# Side-chain replacements in a nanobody against an archaeal TfoX N-terminal domain-containing protein

Target sequence, possibly one domain of the full protein: MKWYNEELTSKLRESLEKEIIGWYKVTSKKMLGCPCYLANGKMFAGLITKAVVITKLTEFEIIEIKKLHETKPFNVGGKTLKKWGCLPLDPIDLKSILPLIVKSYERALNKK

Starting nanobody: QVQLQESGGGLVQAGGSLRLSCAASGSNFRIKRMGWYRQAPGKQRELVAHSFGEYGEVYADSVKGRFTISRDNAKNTVYLQMNSLKPEDTAVYYCNAHVRTSSGDYYSYWGQGTQVTVSS

A model of the two together, with the target as the first chain:
Amino acid sequence: MKWYNEELTSKLRESLEKEIIGWYKVTSKKMLGCPCYLANGKMFAGLITKAVVITKLTEFEIIEIKKLHETKPFNVGGKTLKKWGCLPLDPIDLKSILPLIVKSYERALNKK
Amino acid sequence: QVQLQESGGGLVQAGGSLRLSCAASGSNFRIKRMGWYRQAPGKQRELVAHSFGEYGEVYADSVKGRFTISRDNAKNTVYLQMNSLKPEDTAVYYCNAHVRTSSGDYYSYWGQGTQVTVSS
Repeated sequence: MKWYNEELTSKLRESLEKEIIGWYKVTSKKMLGCPCYLANGKMFAGLITKAVVITKLTEFEIIEIKKLHETKPFNVGGKTLKKWGCLPLDPIDLKSILPLIVKSYERALNKK
Repeated sequence: QVQLQESGGGLVQAGGSLRLSCAASGSNFRIKRMGWYRQAPGKQRELVAHSFGEYGEVYADSVKGRFTISRDNAKNTVYLQMNSLKPEDTAVYYCNAHVRTSSGDYYSYWGQGTQVTVSS
């Protein structure tokens, strides 16, 4: 039931926020205890324990991630969110997924 | 301190092209990200394009396919190639840079702006 452990994830959160919190129209909030990052009010990324969640990916991009990274299905209320990538990640590997975070950010920023 | 100087604005007919430049100057800094924003009279400043270096570029939907952002890291300069210009592109265009200082702090700097006017 606890989706986010700050003690276990603090280095990943620090690394992620150092990259993204200053981006145009980015805000953050907690949802179900998890840090969530929004562009223009739309979520583009978030954190669960030891993992980055990227919310605005195409099905092709999710397939490409699975070739290079361990991924997990992300379920909320019994529903699997097919367009969300959930990537367990050490902080040192964050830069390898930044291109995907930038794409998710652009889509969130431009969504009505 | 970092100073940003825009250039390349002007008056152009619809369908025309312009190339904006923004040069960053100062000491003891490293540019992380650079981009272009615009503000038309009576409107809020909006993103046009932003370069994240090797991690990609972001464009507003209204300019995708017409505008291209690029960087020359040796000159600390960002460019905006603006093609197929429309009257609704008329605005003051501002350069923005996010930098890391030698002390490790992060700052955001803005240029003074350059006017782009597209006549029909």

The site combines a target loop, Gly22 to Lys25, with a helical surface formed by Lys18 and residues between Lys95 and Asn110. The nanobody initially sets CDR2 against the helical surface, while its framework meets target Tyr24, Glu106 and Asn110.

All structures and binding effects here are computed, and none is measured. Numbering runs sequentially along each chain, without an antibody scheme. Every replacement is in the nanobody, and each variant is compared with the working design, the best one so far.

## Isoleucine in place of Val58

Val58 in CDR2 rests against target Tyr105 and Glu106. With isoleucine, predicted affinity falls sharply. No reliable pose emerges, so there are no contacts to explain the cost of one extra carbon. The starting design stays.

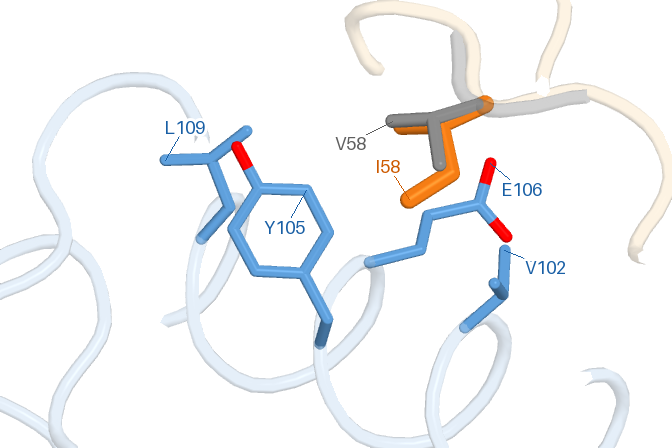
Isoleucine (orange) in place of Val58 (gray), overlaid on the earlier pose, with target Val102, Tyr105, Glu106 and Leu109 in blue. Here and below, any dashes link polar atoms that lie close in one sampled model; only those that persist from model to model count as bonds in the text.

## Leucine in place of Glu57

Glu57 in CDR2 only grazes target Glu106. The variant ranks far lower and is dropped. Its placement is uncertain, but a greasy side chain may be a poor fit at what is probably a wet edge of the interface.

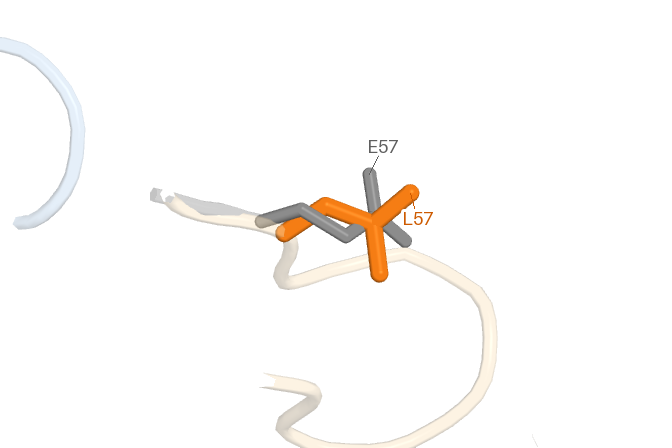
Leucine in place of Glu57, overlaid on the earlier pose, with no target residue near enough to draw.

## Asparagine in place of His98

His98 in CDR3 makes marginal contact with target Gly22. This variant is predicted to bind better and becomes the working design. Asn98 has no consistent partner, and nanobody Tyr106 loses its contact with target Lys18. The contacts don't explain the gain, though a smaller residue might let CDR3 settle differently.

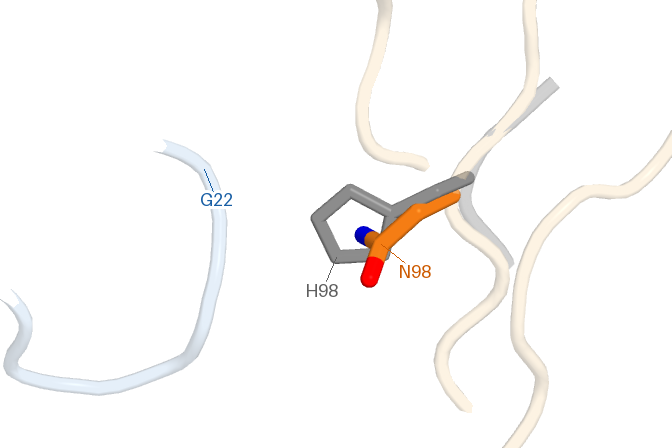
Asparagine in place of His98, beside target Gly22.

## Isoleucine in place of Val58, revisited

Val58 still lies against target Tyr105 and Glu106, now in a nanobody carrying Asn98. The modelled interface improves, and Ile58 is carried forward. It touches the same two residues, perhaps filling the space more snugly. The identical replacement ranks far lower alongside His98, so its predicted effect depends on the surrounding sequence.

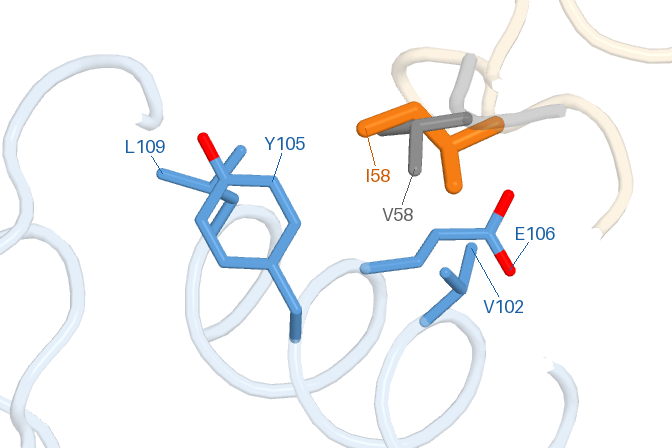
Isoleucine in place of Val58, among target Val102, Tyr105, Glu106 and Leu109.

## Leucine in place of Tyr59

Tyr59 in CDR2 hydrogen-bonds through its backbone to target Glu106 and Asn110. The predicted effect is strongly negative, so tyrosine stays. The variant cannot be placed with confidence. Leucine has the same backbone groups, which suggests that the ring matters indirectly, possibly by holding this strand in position.

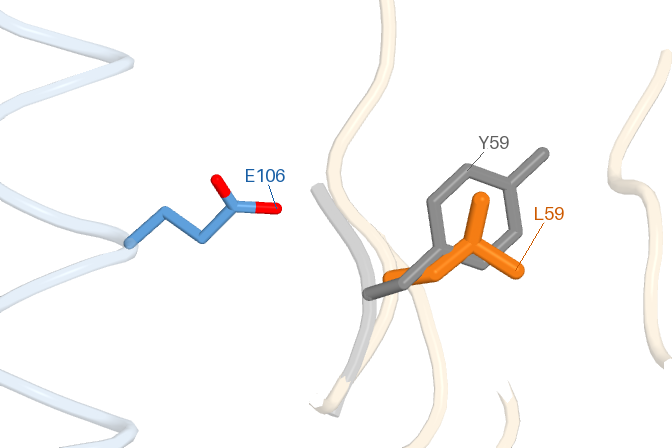
Leucine in place of Tyr59, superimposed on the earlier pose near target Glu106.

## Tryptophan in place of Phe52

Phe52 in CDR2 nestles among target Trp23, Val102 and Tyr105, a hydrophobic patch spanning loop and helix. The variant is predicted to bind far worse and is discarded. It has no dependable pose. The larger double ring may simply exceed the available room.

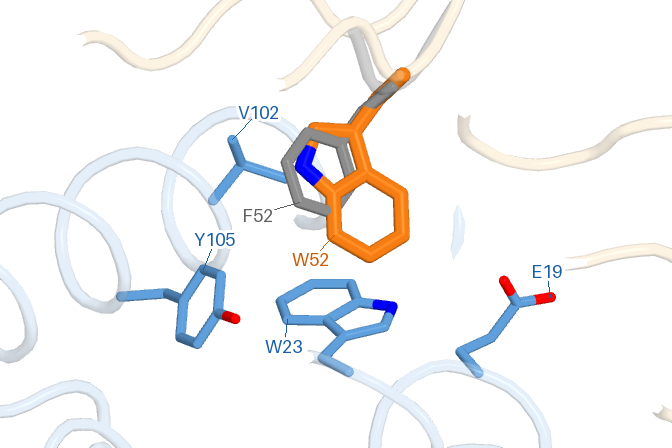
Tryptophan in place of Phe52, laid onto the earlier pose with target Glu19, Trp23, Val102 and Tyr105.

## Leucine in place of Tyr55

In the working design, Tyr55 of CDR2 covers target Leu98 and Pro99. Predicted affinity falls steeply, and tyrosine is retained. No convincing complex results. Leucine is hydrophobic but lacks a flat aromatic face, which often sits well against proline and may be needed here.

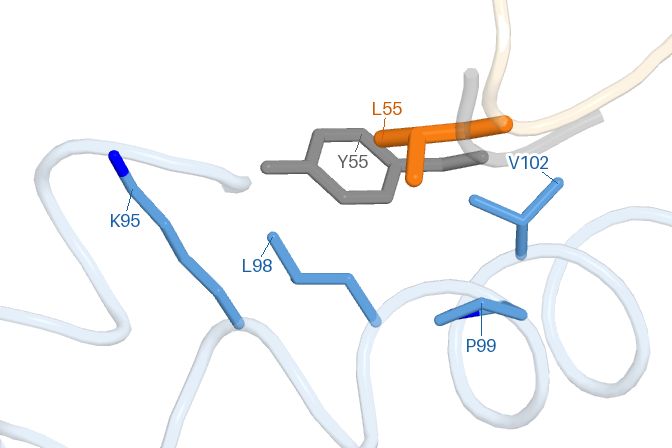
Leucine in place of Tyr55, overlaid on the earlier pose with target Lys95, Leu98, Pro99 and Val102.

## Histidine in place of Tyr59

Tyr59 offers its backbone to target Glu106 and Asn110. Histidine ranks far lower and is not kept. Both backbone bonds survive, while nanobody Leu47 gains contact with target Tyr24 and nanobody Trp110 loses it. Those bonds alone evidently aren't enough. As with leucine, losing tyrosine may alter how the neighbouring framework sits.

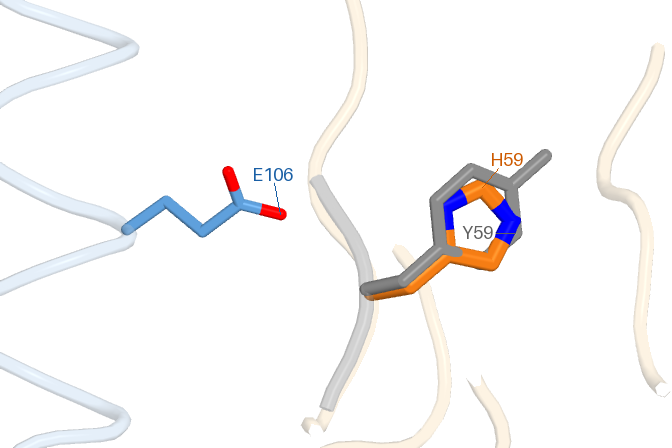
Histidine in place of Tyr59, near target Glu106.

## Threonine in place of Arg33

Arg33 in CDR1 leans on target Trp23. Predicted affinity rises, and Thr33 joins Asn98 and Ile58 in the working design. Threonine makes no lasting target contact, so the benefit may come from removing arginine. A long, charged side chain beside a hydrophobic patch can cost more in lost hydration and mobility than its packing repays.

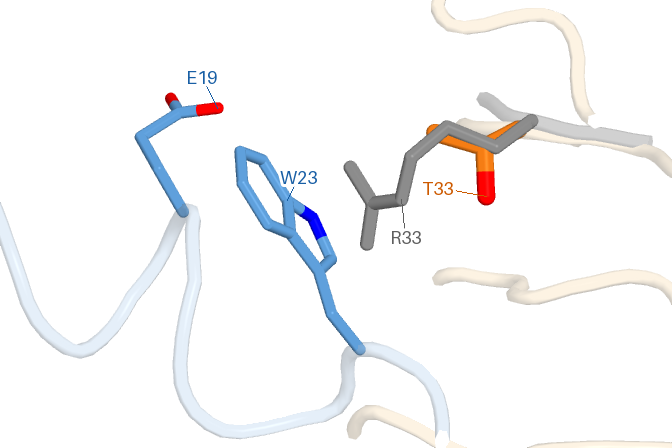
Threonine in place of Arg33, with target Glu19 and Trp23.

## Lysine in place of Tyr55

Tyr55 now touches target Lys95 as well as Leu98 and Pro99. With lysine the modelled interface deteriorates badly, leaving the working design unchanged. The pose is unresolved. Loss of the ring is again a plausible cause, and a positive charge near target Lys95 could add repulsion.

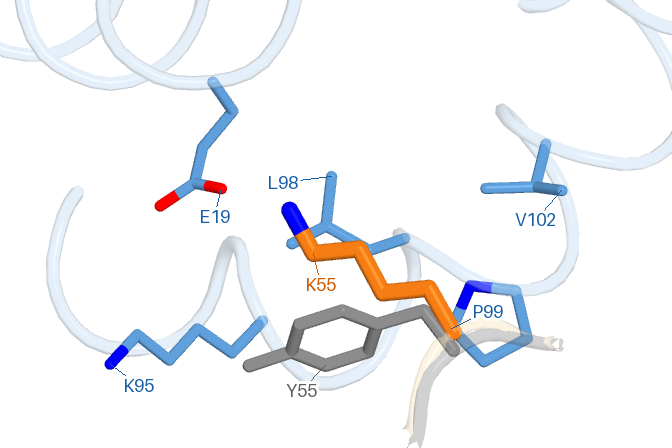
Lysine in place of Tyr55, superimposed on the earlier pose with target Glu19, Lys95, Leu98, Pro99 and Val102.

## Histidine in place of Glu57

Glu57 lightly brushes target Lys103 and Glu106. The variant ranks about the same, so glutamate stays. His57 skims only Glu106, and nanobody Arg100 gains a hydrogen bond to the backbone of target Lys18, without a net predicted benefit. This position may tolerate polar residues better than leucine, although the leucine variant has an earlier background.

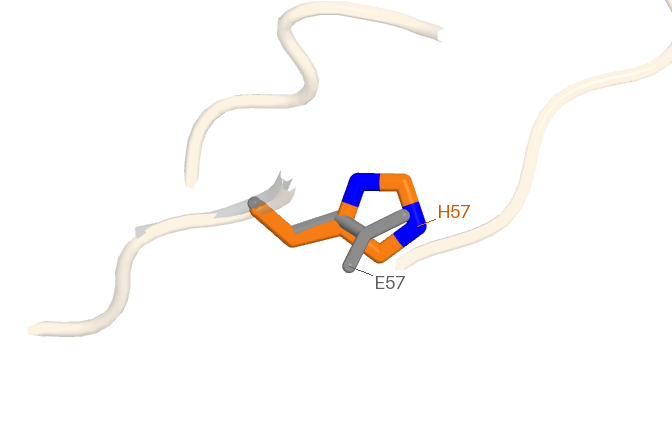
Histidine in place of Glu57, with no target residue close enough to show.

## Leucine in place of Phe52

Phe52 contacts target Trp23, Val102 and Tyr105. Leucine has a large negative predicted effect and is rejected. The model gives no trustworthy arrangement of the two proteins. A branched aliphatic side chain probably cannot reproduce the fit of a phenyl ring against two aromatic neighbours.

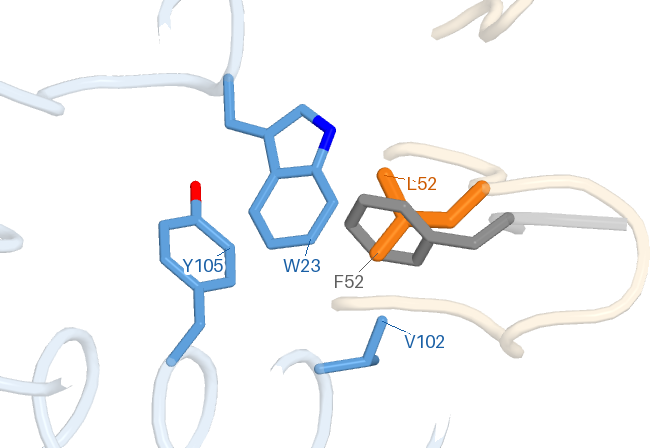
Leucine in place of Phe52, facing target Trp23, Val102 and Tyr105.

## Threonine in place of Ile58

Ile58 now reaches target Val102 in addition to Tyr105 and Glu106. The threonine variant is predicted to bind much worse, and isoleucine remains. Thr58 keeps only the Glu106 contact. It shares isoleucine's branching at the beta carbon, but seems too short and polar to cover the hydrophobic patch.

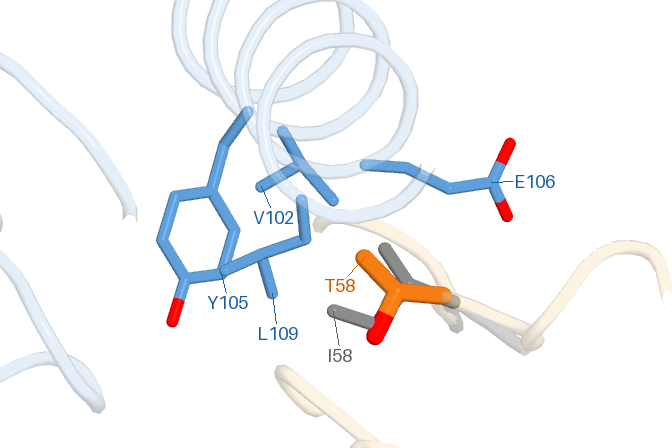
Threonine in place of Ile58, beside target Val102, Tyr105, Glu106 and Leu109.

## Alanine in place of Phe52

The Phe52 ring bridges target Trp23 in the loop and Val102 and Tyr105 in the helix. Predicted affinity falls heavily with alanine, so phenylalanine stays. No clear binding mode appears. A lone methyl group would presumably leave a gap in the middle of the interface.

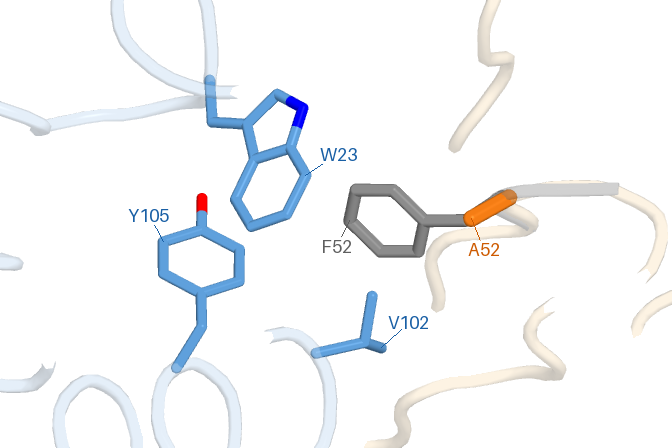
Alanine in place of Phe52, laid onto the earlier pose with target Trp23, Val102 and Tyr105.

## Leucine in place of Ile58

Ile58 sits against target Val102, Tyr105 and Glu106. Its isomer leucine ranks far lower and is set aside. The variant lacks a reliable pose. Because size and hydrophobicity hardly change, shape is the likely cause: leucine branches one carbon farther from the backbone, which may suit both the strand and the target surface less well.

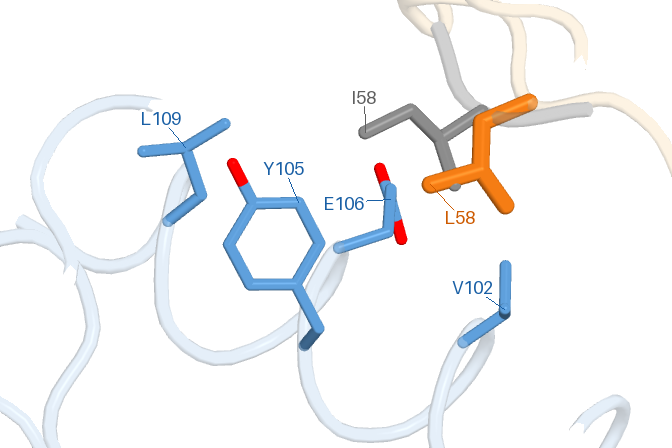
Leucine in place of Ile58, overlaid on the earlier pose with target Val102, Tyr105, Glu106 and Leu109.

## Asparagine in place of Tyr55

Tyr55 spreads across target Lys95, Leu98 and Pro99. The modelled interface deteriorates severely, and the replacement is not adopted. Asn55 still touches Leu98 and Pro99 but loses Lys95. Taken with the leucine and lysine results, this suggests a need for tyrosine's broad ring.

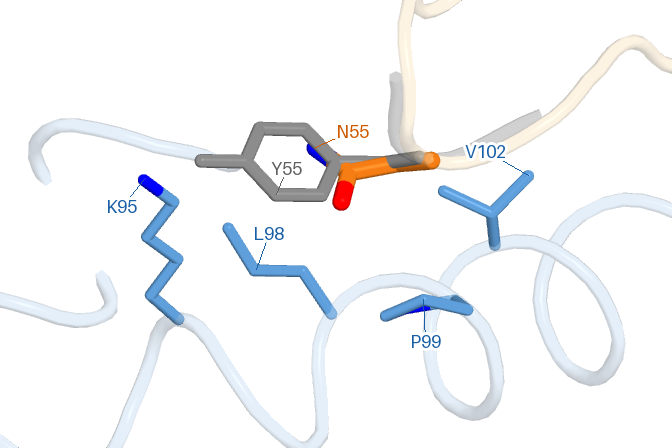
Asparagine in place of Tyr55, with target Lys95, Leu98, Pro99 and Val102.

## The resulting design

The best design overall carries threonine in place of Arg33, asparagine in place of His98 and isoleucine in place of Val58. It ranks far higher than the start, and its interface is predicted with confidence.

Final sequence: QVQLQESGGGLVQAGGSLRLSCAASGSNFRIKTMGWYRQAPGKQRELVAHSFGEYGEIYADSVKGRFTISRDNAKNTVYLQMNSLKPEDTAVYYCNANVRTSSGDYYSYWGQGTQVTVSS

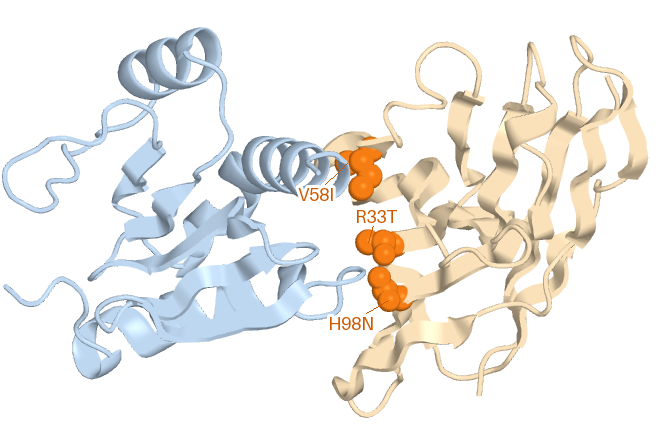
The final complex, with the target pale blue, the nanobody pale orange, and its changed side chains Thr33, Ile58 and Asn98 as orange spheres.

## What this target wants from a binder

The predictions favor a closely fitted hydrophobic CDR2. Nanobody position 52 prefers phenylalanine against target Trp23, Val102 and Tyr105. Position 55 prefers tyrosine over target Lys95, Leu98 and Pro99. Position 58 prefers a hydrophobic, beta-branched residue against target Val102, Tyr105 and Glu106, with isoleucine ahead of valine once nanobody Asn98 is present.

Around that core, the backbone of nanobody Tyr59 bonds to target Glu106 and Asn110, and its side chain also appears worth keeping. In the framework, Asp61 bonds through its backbone to target Asn110, Lys64 forms a salt bridge with target Glu106, and nanobody Tyr37, Arg45 and Trp110 engage target Tyr24. No variant tests these framework positions.

At nanobody positions 33 and 98, the predictions favor the smaller, neutral threonine and asparagine, even without steady target contact. They argue against enlarging or shrinking Phe52, giving up tyrosine at 55 or 59, putting a polar or differently branched residue at 58 and, at least in the starting sequence, placing leucine at 57.